The target was a multi-ubiquitin domain-containing protein from Pseudomonadota, or possibly one domain of it. The binder was a helical minibinder of 83 residues.

Target sequence: MTNAAQHATKIVLNLDEIEVHQEKLTYAQLVHLAYPQDPPADTSDFIYTITITYPDGESLSLARGDKPVPVKEGMVCHVRKTGRS

Starting binder: QAAEEDELSEREIEESVELGANLFAKYVLEKGEVSERIRAYQRAWARQVAIELAGGSEAGVDRLMRAFDERMEEVVREVRAAQ

Here is the predicted structure of the unmutated complex.
Amino acid sequence: MTNAAQHATKIVLNLDEIEVHQEKLTYAQLVHLAYPQDPPADTSDFIYTITITYPDGESLSLARGDKPVPVKEGMVCHVRKTGRS
Amino acid sequence: QAAEEDELSEREIEESVELGANLFAKYVLEKGEVSERIRAYQRAWARQVAIELAGGSEAGVDRLMRAFDERMEEVVREVRAAQ
Repeated sequence: MTNAAQHATKIVLNLDEIEVHQEKLTYAQLVHLAYPQDPPADTSDFIYTITITYPDGESLSLARGDKPVPVKEGMVCHVRKTGRS
Repeated sequence: QAAEEDELSEREIEESVELGANLFAKYVLEKGEVSERIRAYQRAWARQVAIELAGGSEAGVDRLMRAFDERMEEVVREVRAAQ
């Protein structure tokens, strides 16, 4: 058995454990994963804020246009959706 | 090193495209339909991702979008064939 199809990394996204295969994730990828039925963030009436906490305790916020963040096993991502109205 | 260059590996392209296609496929299977509005949304998400990954490289965006569009056609055919 090979692990090529299982190069998945387990992360926590909005309290859900999911598997991703990427070595890095962008803002749009995280928003799309969290709200798969929403229209694209740049045409939405919502503001998306992302906070990521890594297993070593480091944390960061990710905004539209920032560099993609490295994916690490067990990282915790919160994507909050806030309406303008 | 050369951040914002257009050197996207084949693996990065494949994995990005597959993530977007899997989200689309899950939505379509759950709803039982493929609509032009949902396809347009998925393509627009893919474009935002491509811009973020390619670091401003127009060539990188073009490569990602061509790969995404090809993969999307496959997903649509597979979903329609399963109905």

The site centred on a short target helix bearing A28, Q29, H32 and L33. One flanking loop ran from H21 to T26, another, rich in proline, followed from P36, and a further loop around R64 lay nearby. The binder met this surface with its first two helices.

All structures and outcomes here were computed, and no affinity was measured. Each variant was built on the best design so far, called the reference, and compared with it.

## Variant 1: L23Y

With L23Y, predicted affinity decreased. The binder's L23, on helix 1, had packed against target H32 and L33. Tyrosine kept both and also reached P36, so touching more of the target was no guarantee of improvement. A compact aliphatic side chain may suit this patch better.

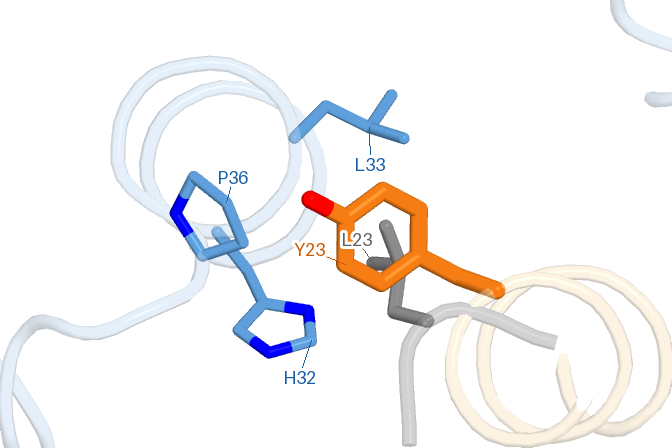
L23Y is shown with target H32, L33 and P36, with the old side chain gray, the new one orange and target residues blue. Here and below, any dashes link polar atoms that lie close in one sampled model; the text follows the consensus of the predictions, so the two can differ.

## Variant 2: E52M

E52M was strongly disfavored by the calculation. On helix 2, the binder's E52 had hydrogen-bonded to target T26 and the backbone of A28. With methionine, the complex could not be modelled reliably. Methionine has similar reach but no carboxylate, which suggests that the polar bonds mattered.

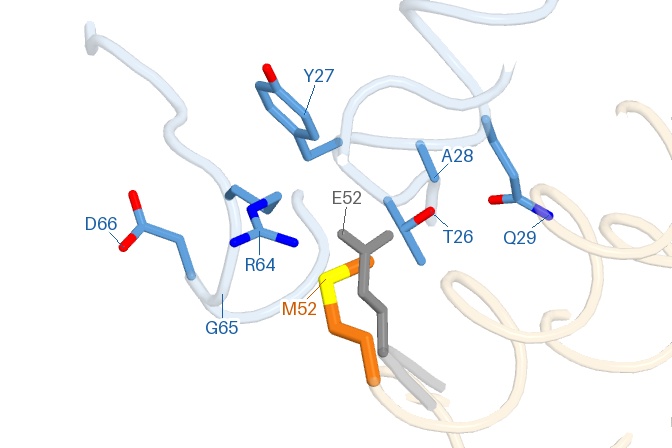
E52M is laid onto the earlier design's pose, beside target T26, Y27, A28 and G65.

## Variant 3: E12R/V49I

The pair E12R/V49I came out far behind in the prediction, with no dependable binding geometry. Binder E12 had formed a salt bridge with target K24, while V49 rested against target A28 and Q29. Arginine could repel the lysine, and isoleucine could crowd the helix, but the two effects were not separated.

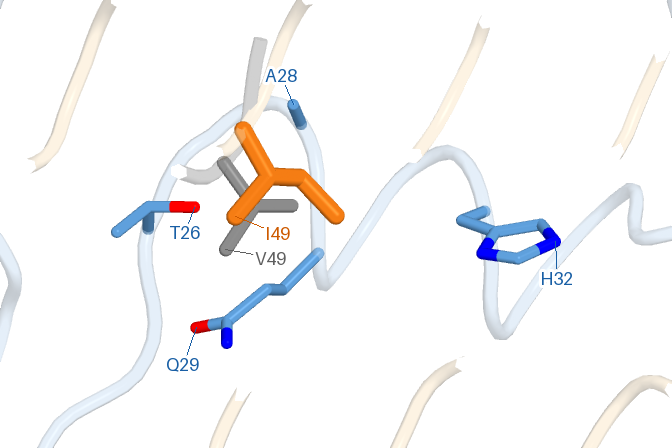
V49I is shown with target T26, A28, Q29 and H32.

## Variant 4: L23Y/E30D

Predicted affinity was much lower for L23Y/E30D, and the binder's placement became uncertain. Tyrosine again replaced the leucine facing target H32 and L33, while aspartate shortened a helix 1 residue that had only grazed target Q37. That faint contact hardly explained a setback larger than with L23Y alone.

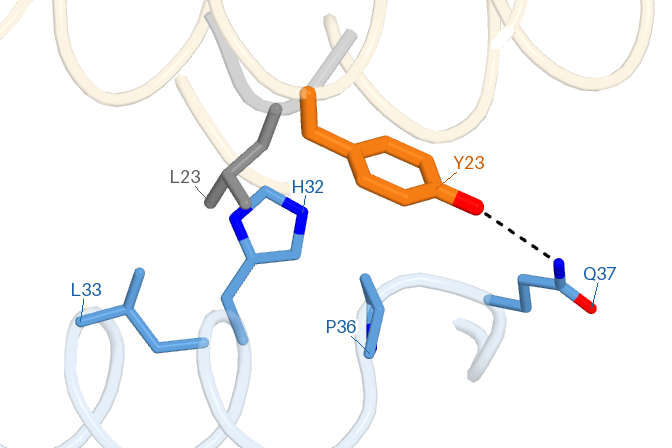
L23Y is shown with target H32, L33, P36 and Q37.

## Variant 5: E12I/E52K

For E12I/E52K, predicted affinity fell sharply, and no reliable complex emerged. Isoleucine could not keep the salt bridge to target K24. Lysine, a hydrogen-bond donor, could not take glutamate's role as an acceptor near target T26 and A28. Either substitution could have contributed.

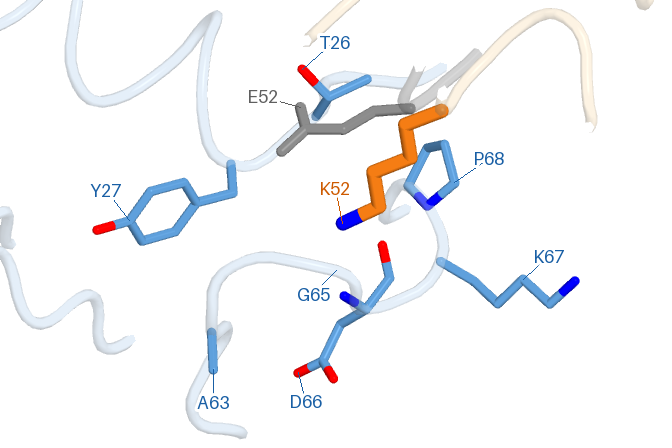
E52K is laid onto the earlier design's pose, near target T26, Y27, G65 and D66.

## Variant 6: E15Q/Y41E

With E15Q/Y41E, predicted affinity increased greatly. On helix 1, Q15 kept the packing and backbone hydrogen bond with target Q22 and added a bond to the backbone of target E23. An amide can donate such a bond, and removing a negative charge beside E23 may also have helped.

On helix 2, Y41 had lain against target P39 and P40, whereas glutamate only brushed P40. That aromatic packing was apparently dispensable, although neither substitution could be credited alone. Both were carried forward in the new reference.

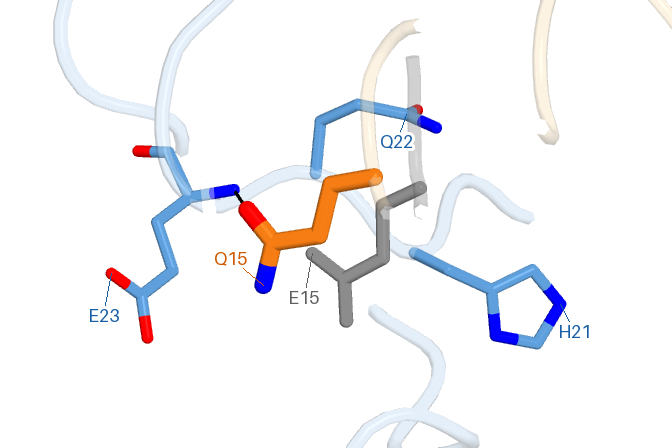
E15Q is shown with target H21, Q22 and E23.

## Variant 7: Q42Y

Q42Y came out ahead in the prediction. The binder's glutamine, on helix 2, had hydrogen-bonded to target H32. Tyrosine kept a bond to H32 and added packing against both H32 and P40, plausibly because it combines a polar tip with a flat face suited to histidine and proline rings.

Its neighbours adjusted too. Binder W45 exchanged a hydrogen bond to the target's D38 backbone for one to A28, and traded packing on V31 for Q29. Binder A44 eased away from P40, and Q15 gained a bond to the target's H21 backbone. The reference now carried E15Q/Y41E/Q42Y.

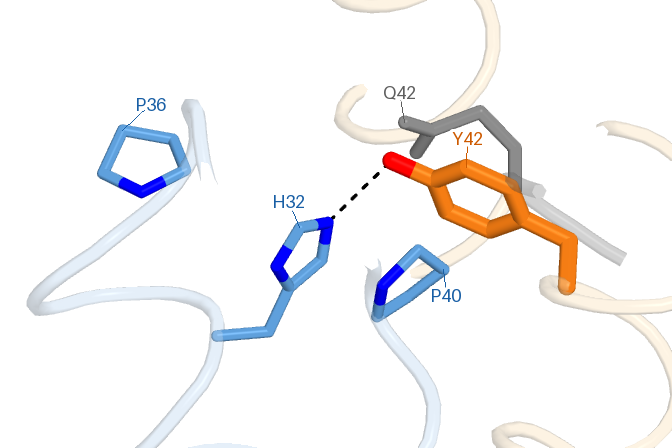
Q42Y is shown with target H32, P36 and P40.

## Variant 8: L23Y/Q48E

The calculation strongly disfavored L23Y/Q48E. In the current reference, binder Q48 packed on target A28 and R64 and hydrogen-bonded to R64. Glutamate made a salt bridge to R64 but lost the packing. Meanwhile, Y23 lost touch with target L33, and binder L19 slipped off Q22 and L33. The salt bridge did not rescue the pair, though its own effect remained unknown.

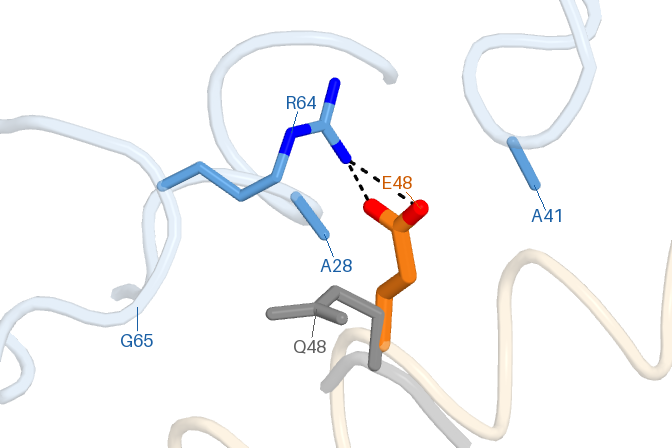
Q48E is shown with target A28, A41, R64 and G65.

## Variant 9: E14N/L23Y

Predicted affinity was lower with E14N/L23Y. Binder position 14 made no lasting target contact as either residue. Y23 again held H32 without L33, binder L19 also lost L33, and Y42 lost its hydrogen bond to H32. New contacts from binder Q15 to target E23, and from A44 to P40, apparently did not compensate.

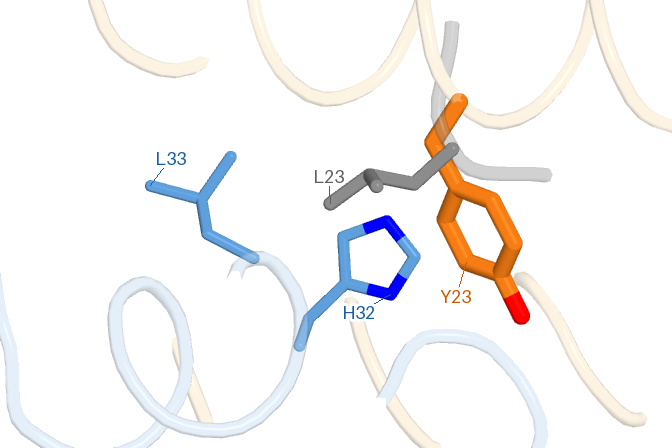
L23Y is shown with target H32 and L33.

## Variant 10: L23Y

On its own in the updated reference, L23Y lowered predicted affinity sharply. The ring packed on target H32 and P40 but left L33, and binder L19 lost Q22 and L33. Binder S16 gained a hydrogen bond to Q29, and Y27 reached P40. The bulkier residue seemed to disturb the seating of helix 1, enough perhaps to account for variant 8 without Q48E.

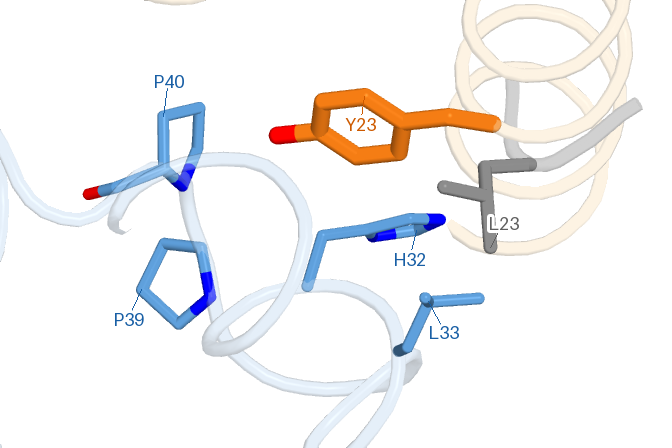
L23Y is shown with target H32, L33, P39 and P40.

## Variant 11: K31E

K31E came out behind in the prediction. Neither lysine nor glutamate at this helix 1 position touched the target consistently, so the contacts offered no explanation. Reversing the charge might have affected longer-range electrostatics or the binder's own helix.

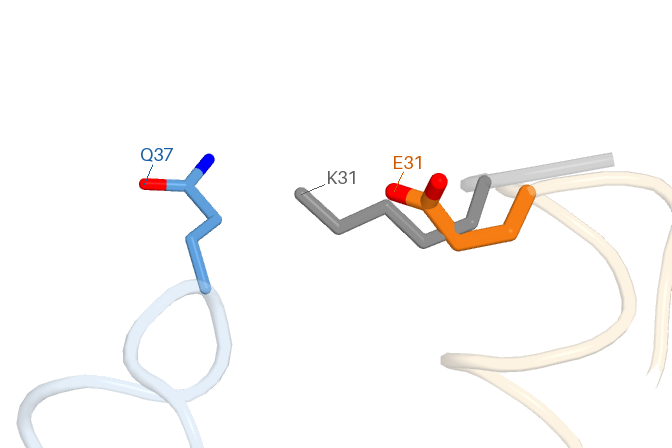
K31E is shown with target Q37.

## Variant 12: W45Y

W45Y brought a large decrease in predicted affinity. From helix 2, the tryptophan had spanned target A28, Q29, H32 and P40 while hydrogen-bonding to the A28 backbone. Tyrosine lost that bond and the packing on Q29. The indole's broad surface and ring NH probably fitted this hollow better than a phenol could.

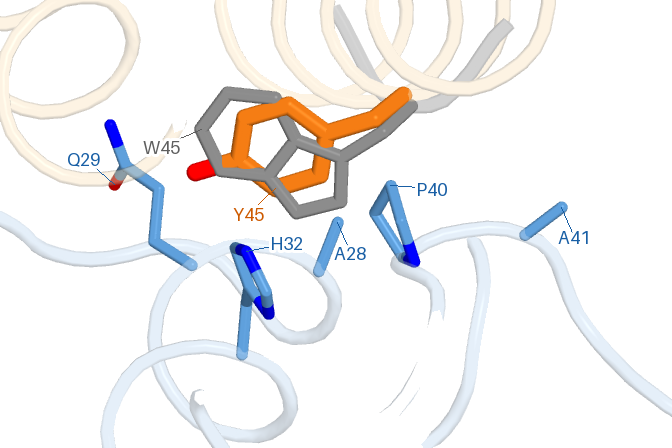
W45Y is shown with target A28, Q29, H32, P40 and A41.

## Variant 13: V49L

Predicted affinity dropped steeply with V49L, and the model no longer placed the binder with any certainty. Binder V49 had packed against target Q29, one helical turn from W45. Together with the earlier variant containing isoleucine, this suggested little room for anything larger than valine.

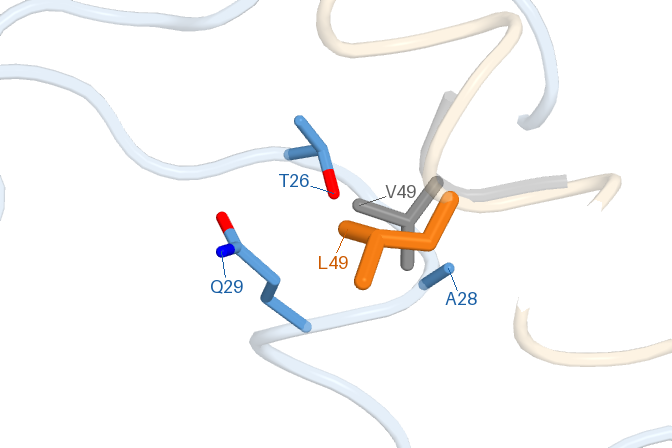
V49L is shown with target T26, A28 and Q29.

## Variant 14: Y27L/W45Y

Y27L/W45Y was disfavored by the calculation. Binder Y27 had skimmed the target loop from P36 to P39, and leucine made no persistent contact there. Y45 again lacked the A28 bond and Q29 packing, while binder Y42 lost hold of H32. The setback was smaller than for W45Y alone, for reasons the contacts left unclear.

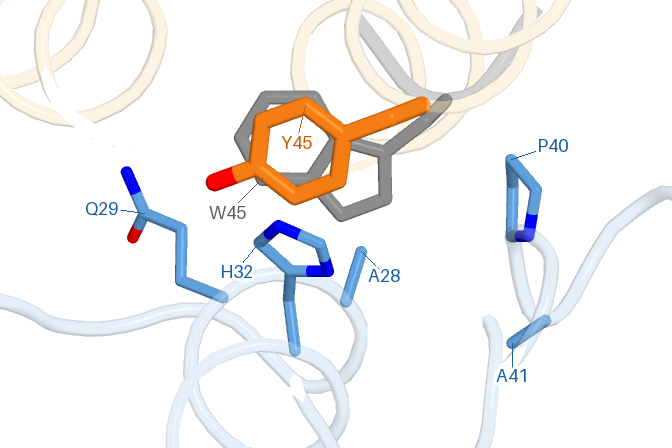
W45Y is shown with target A28, Q29, H32, P40 and A41.

## Variant 15: E52M

In the updated reference, E52M gave a far lower predicted affinity and again no trustworthy complex. Here binder E52 had hydrogen-bonded to target T26 and the backbones of Y27, A28 and G65. Backbone NH groups at the start of a helix welcome a carboxylate, which may explain why neither methionine nor the lysine-containing variant fared well.

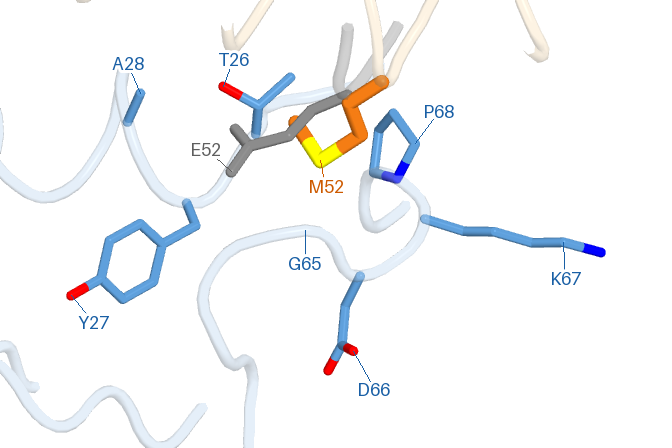
E52M is laid onto the earlier design's pose, beside target T26, Y27, A28 and G65.

## Variant 16: S16A/E41F

S16A/E41F left predicted affinity essentially unchanged, and the reference was kept. Binder S16 had lightly touched target Q22 and Q29, and alanine still grazed Q29. Phenylalanine extended the packing at position 41 from target P40 to P39 without net benefit, consistent with a ring being optional there. Binder Q15 also lost its bond to the H21 backbone, so that bond seemed inessential.

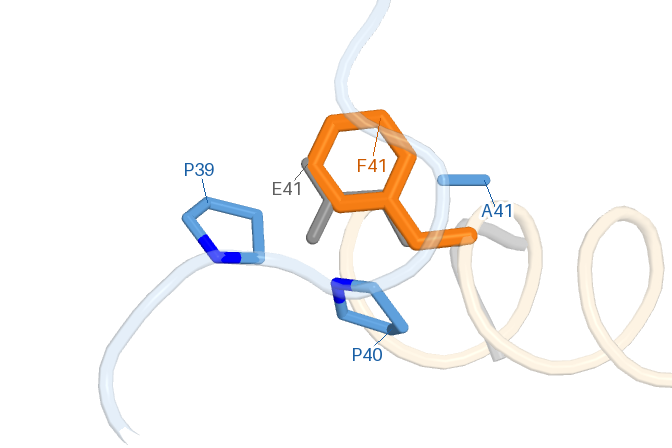
E41F is shown with target P39, P40 and A41.

## Variant 17: Q48Y

With Q48Y, predicted affinity went down. The tyrosine packed on target D42, giving up glutamine's contacts with A28 and R64, including the hydrogen bond. Binder E52 also lost packing on target G65. A flexible amide appeared better suited than a rigid ring to engaging this loop.

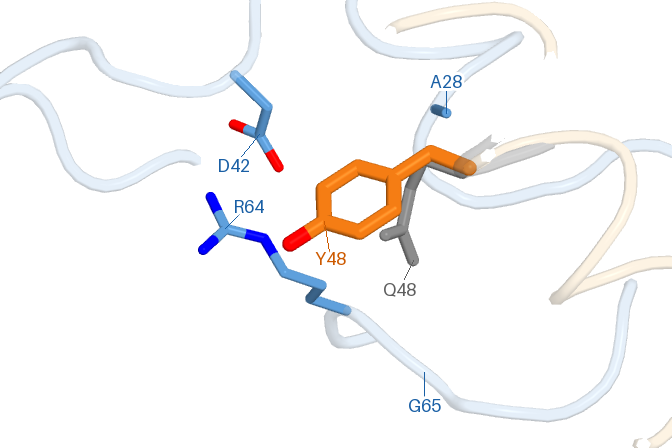
Q48Y is shown with target A28, D42, R64 and G65.

## Variant 18: A44L/W45Q

A44L/W45Q fell far behind in the prediction. Binder A44 had just reached target A41, and leucine found no regular partner. Q45 kept the bond to the A28 backbone and added one to H32, yet lost packing on A28 and Q29. Binder Y42 and E52 lost their bonds to H32 and G65, respectively. Hydrogen bonding alone seemed unable to replace tryptophan's bulk, though A44L may have contributed.

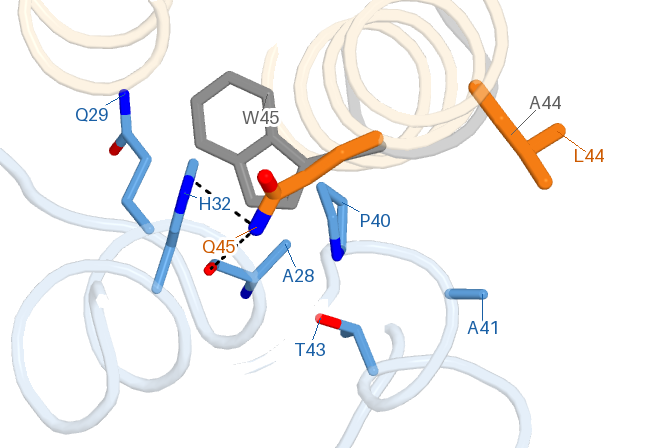
W45Q and A44L are shown with target A28, Q29, H32, P40 and A41.

## Variant 19: L19I

Predicted affinity was much lower with L19I. On helix 1, the leucine had packed against target Q22, Q29 and L33. Isoleucine kept Q22 and Q29 but missed L33. The two residues are the same size, so branching closer to the backbone probably cost the reach this hydrophobic contact needed.

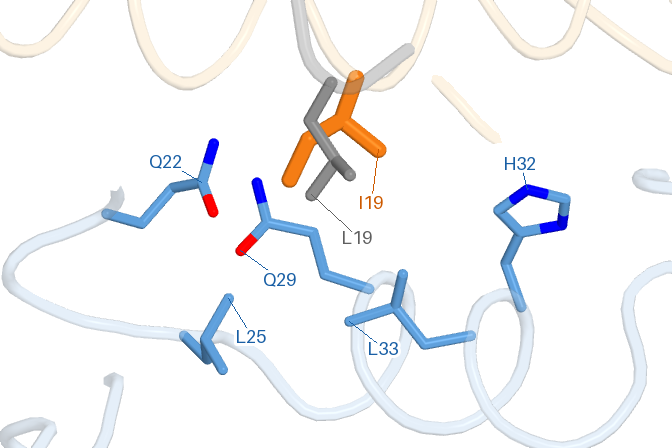
L19I is shown with target Q22, L25, Q29, H32 and L33.

## The design and its target

The best design overall was variant 7, carrying E15Q/Y41E/Q42Y, with a confidently modelled interface and a predicted affinity far above that of the starting binder.

Final binder: QAAEEDELSEREIEQSVELGANLFAKYVLEKGEVSERIRAEYRAWARQVAIELAGGSEAGVDRLMRAFDERMEEVVREVRAAQ

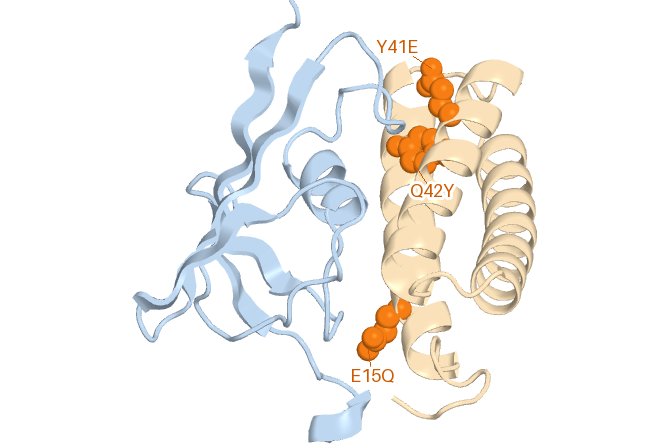
The whole final complex is shown with the target pale blue, the binder pale orange and side chains that differ from the start as orange spheres.

On binder helix 1, the predictions favored leucines at 19 and 23, both covering target L33. Glutamine at 15, beside the target's Q22 loop, was favored together with glutamate at 41, a position that seemed tolerant. Binder R11 formed a salt bridge with target E23 but was never varied.

On helix 2, they favored tyrosine at 42 against target H32 and P40, tryptophan at 45 across A28, Q29 and H32, and a small valine at 49 against Q29. The polar positions were best served by glutamine at 48, facing target R64, and glutamate at 52, bonding to T26 and the nearby backbone.

The changes to avoid, by these predictions, were tyrosine at 23 or 48, isoleucine at 19, a smaller residue at 45, a larger one at 49, loss of the carboxylate at 52 and charge reversal at 31. Overall, the calculation favored closely fitted side chains around the target's short helix, with polar partners for the loops beside it.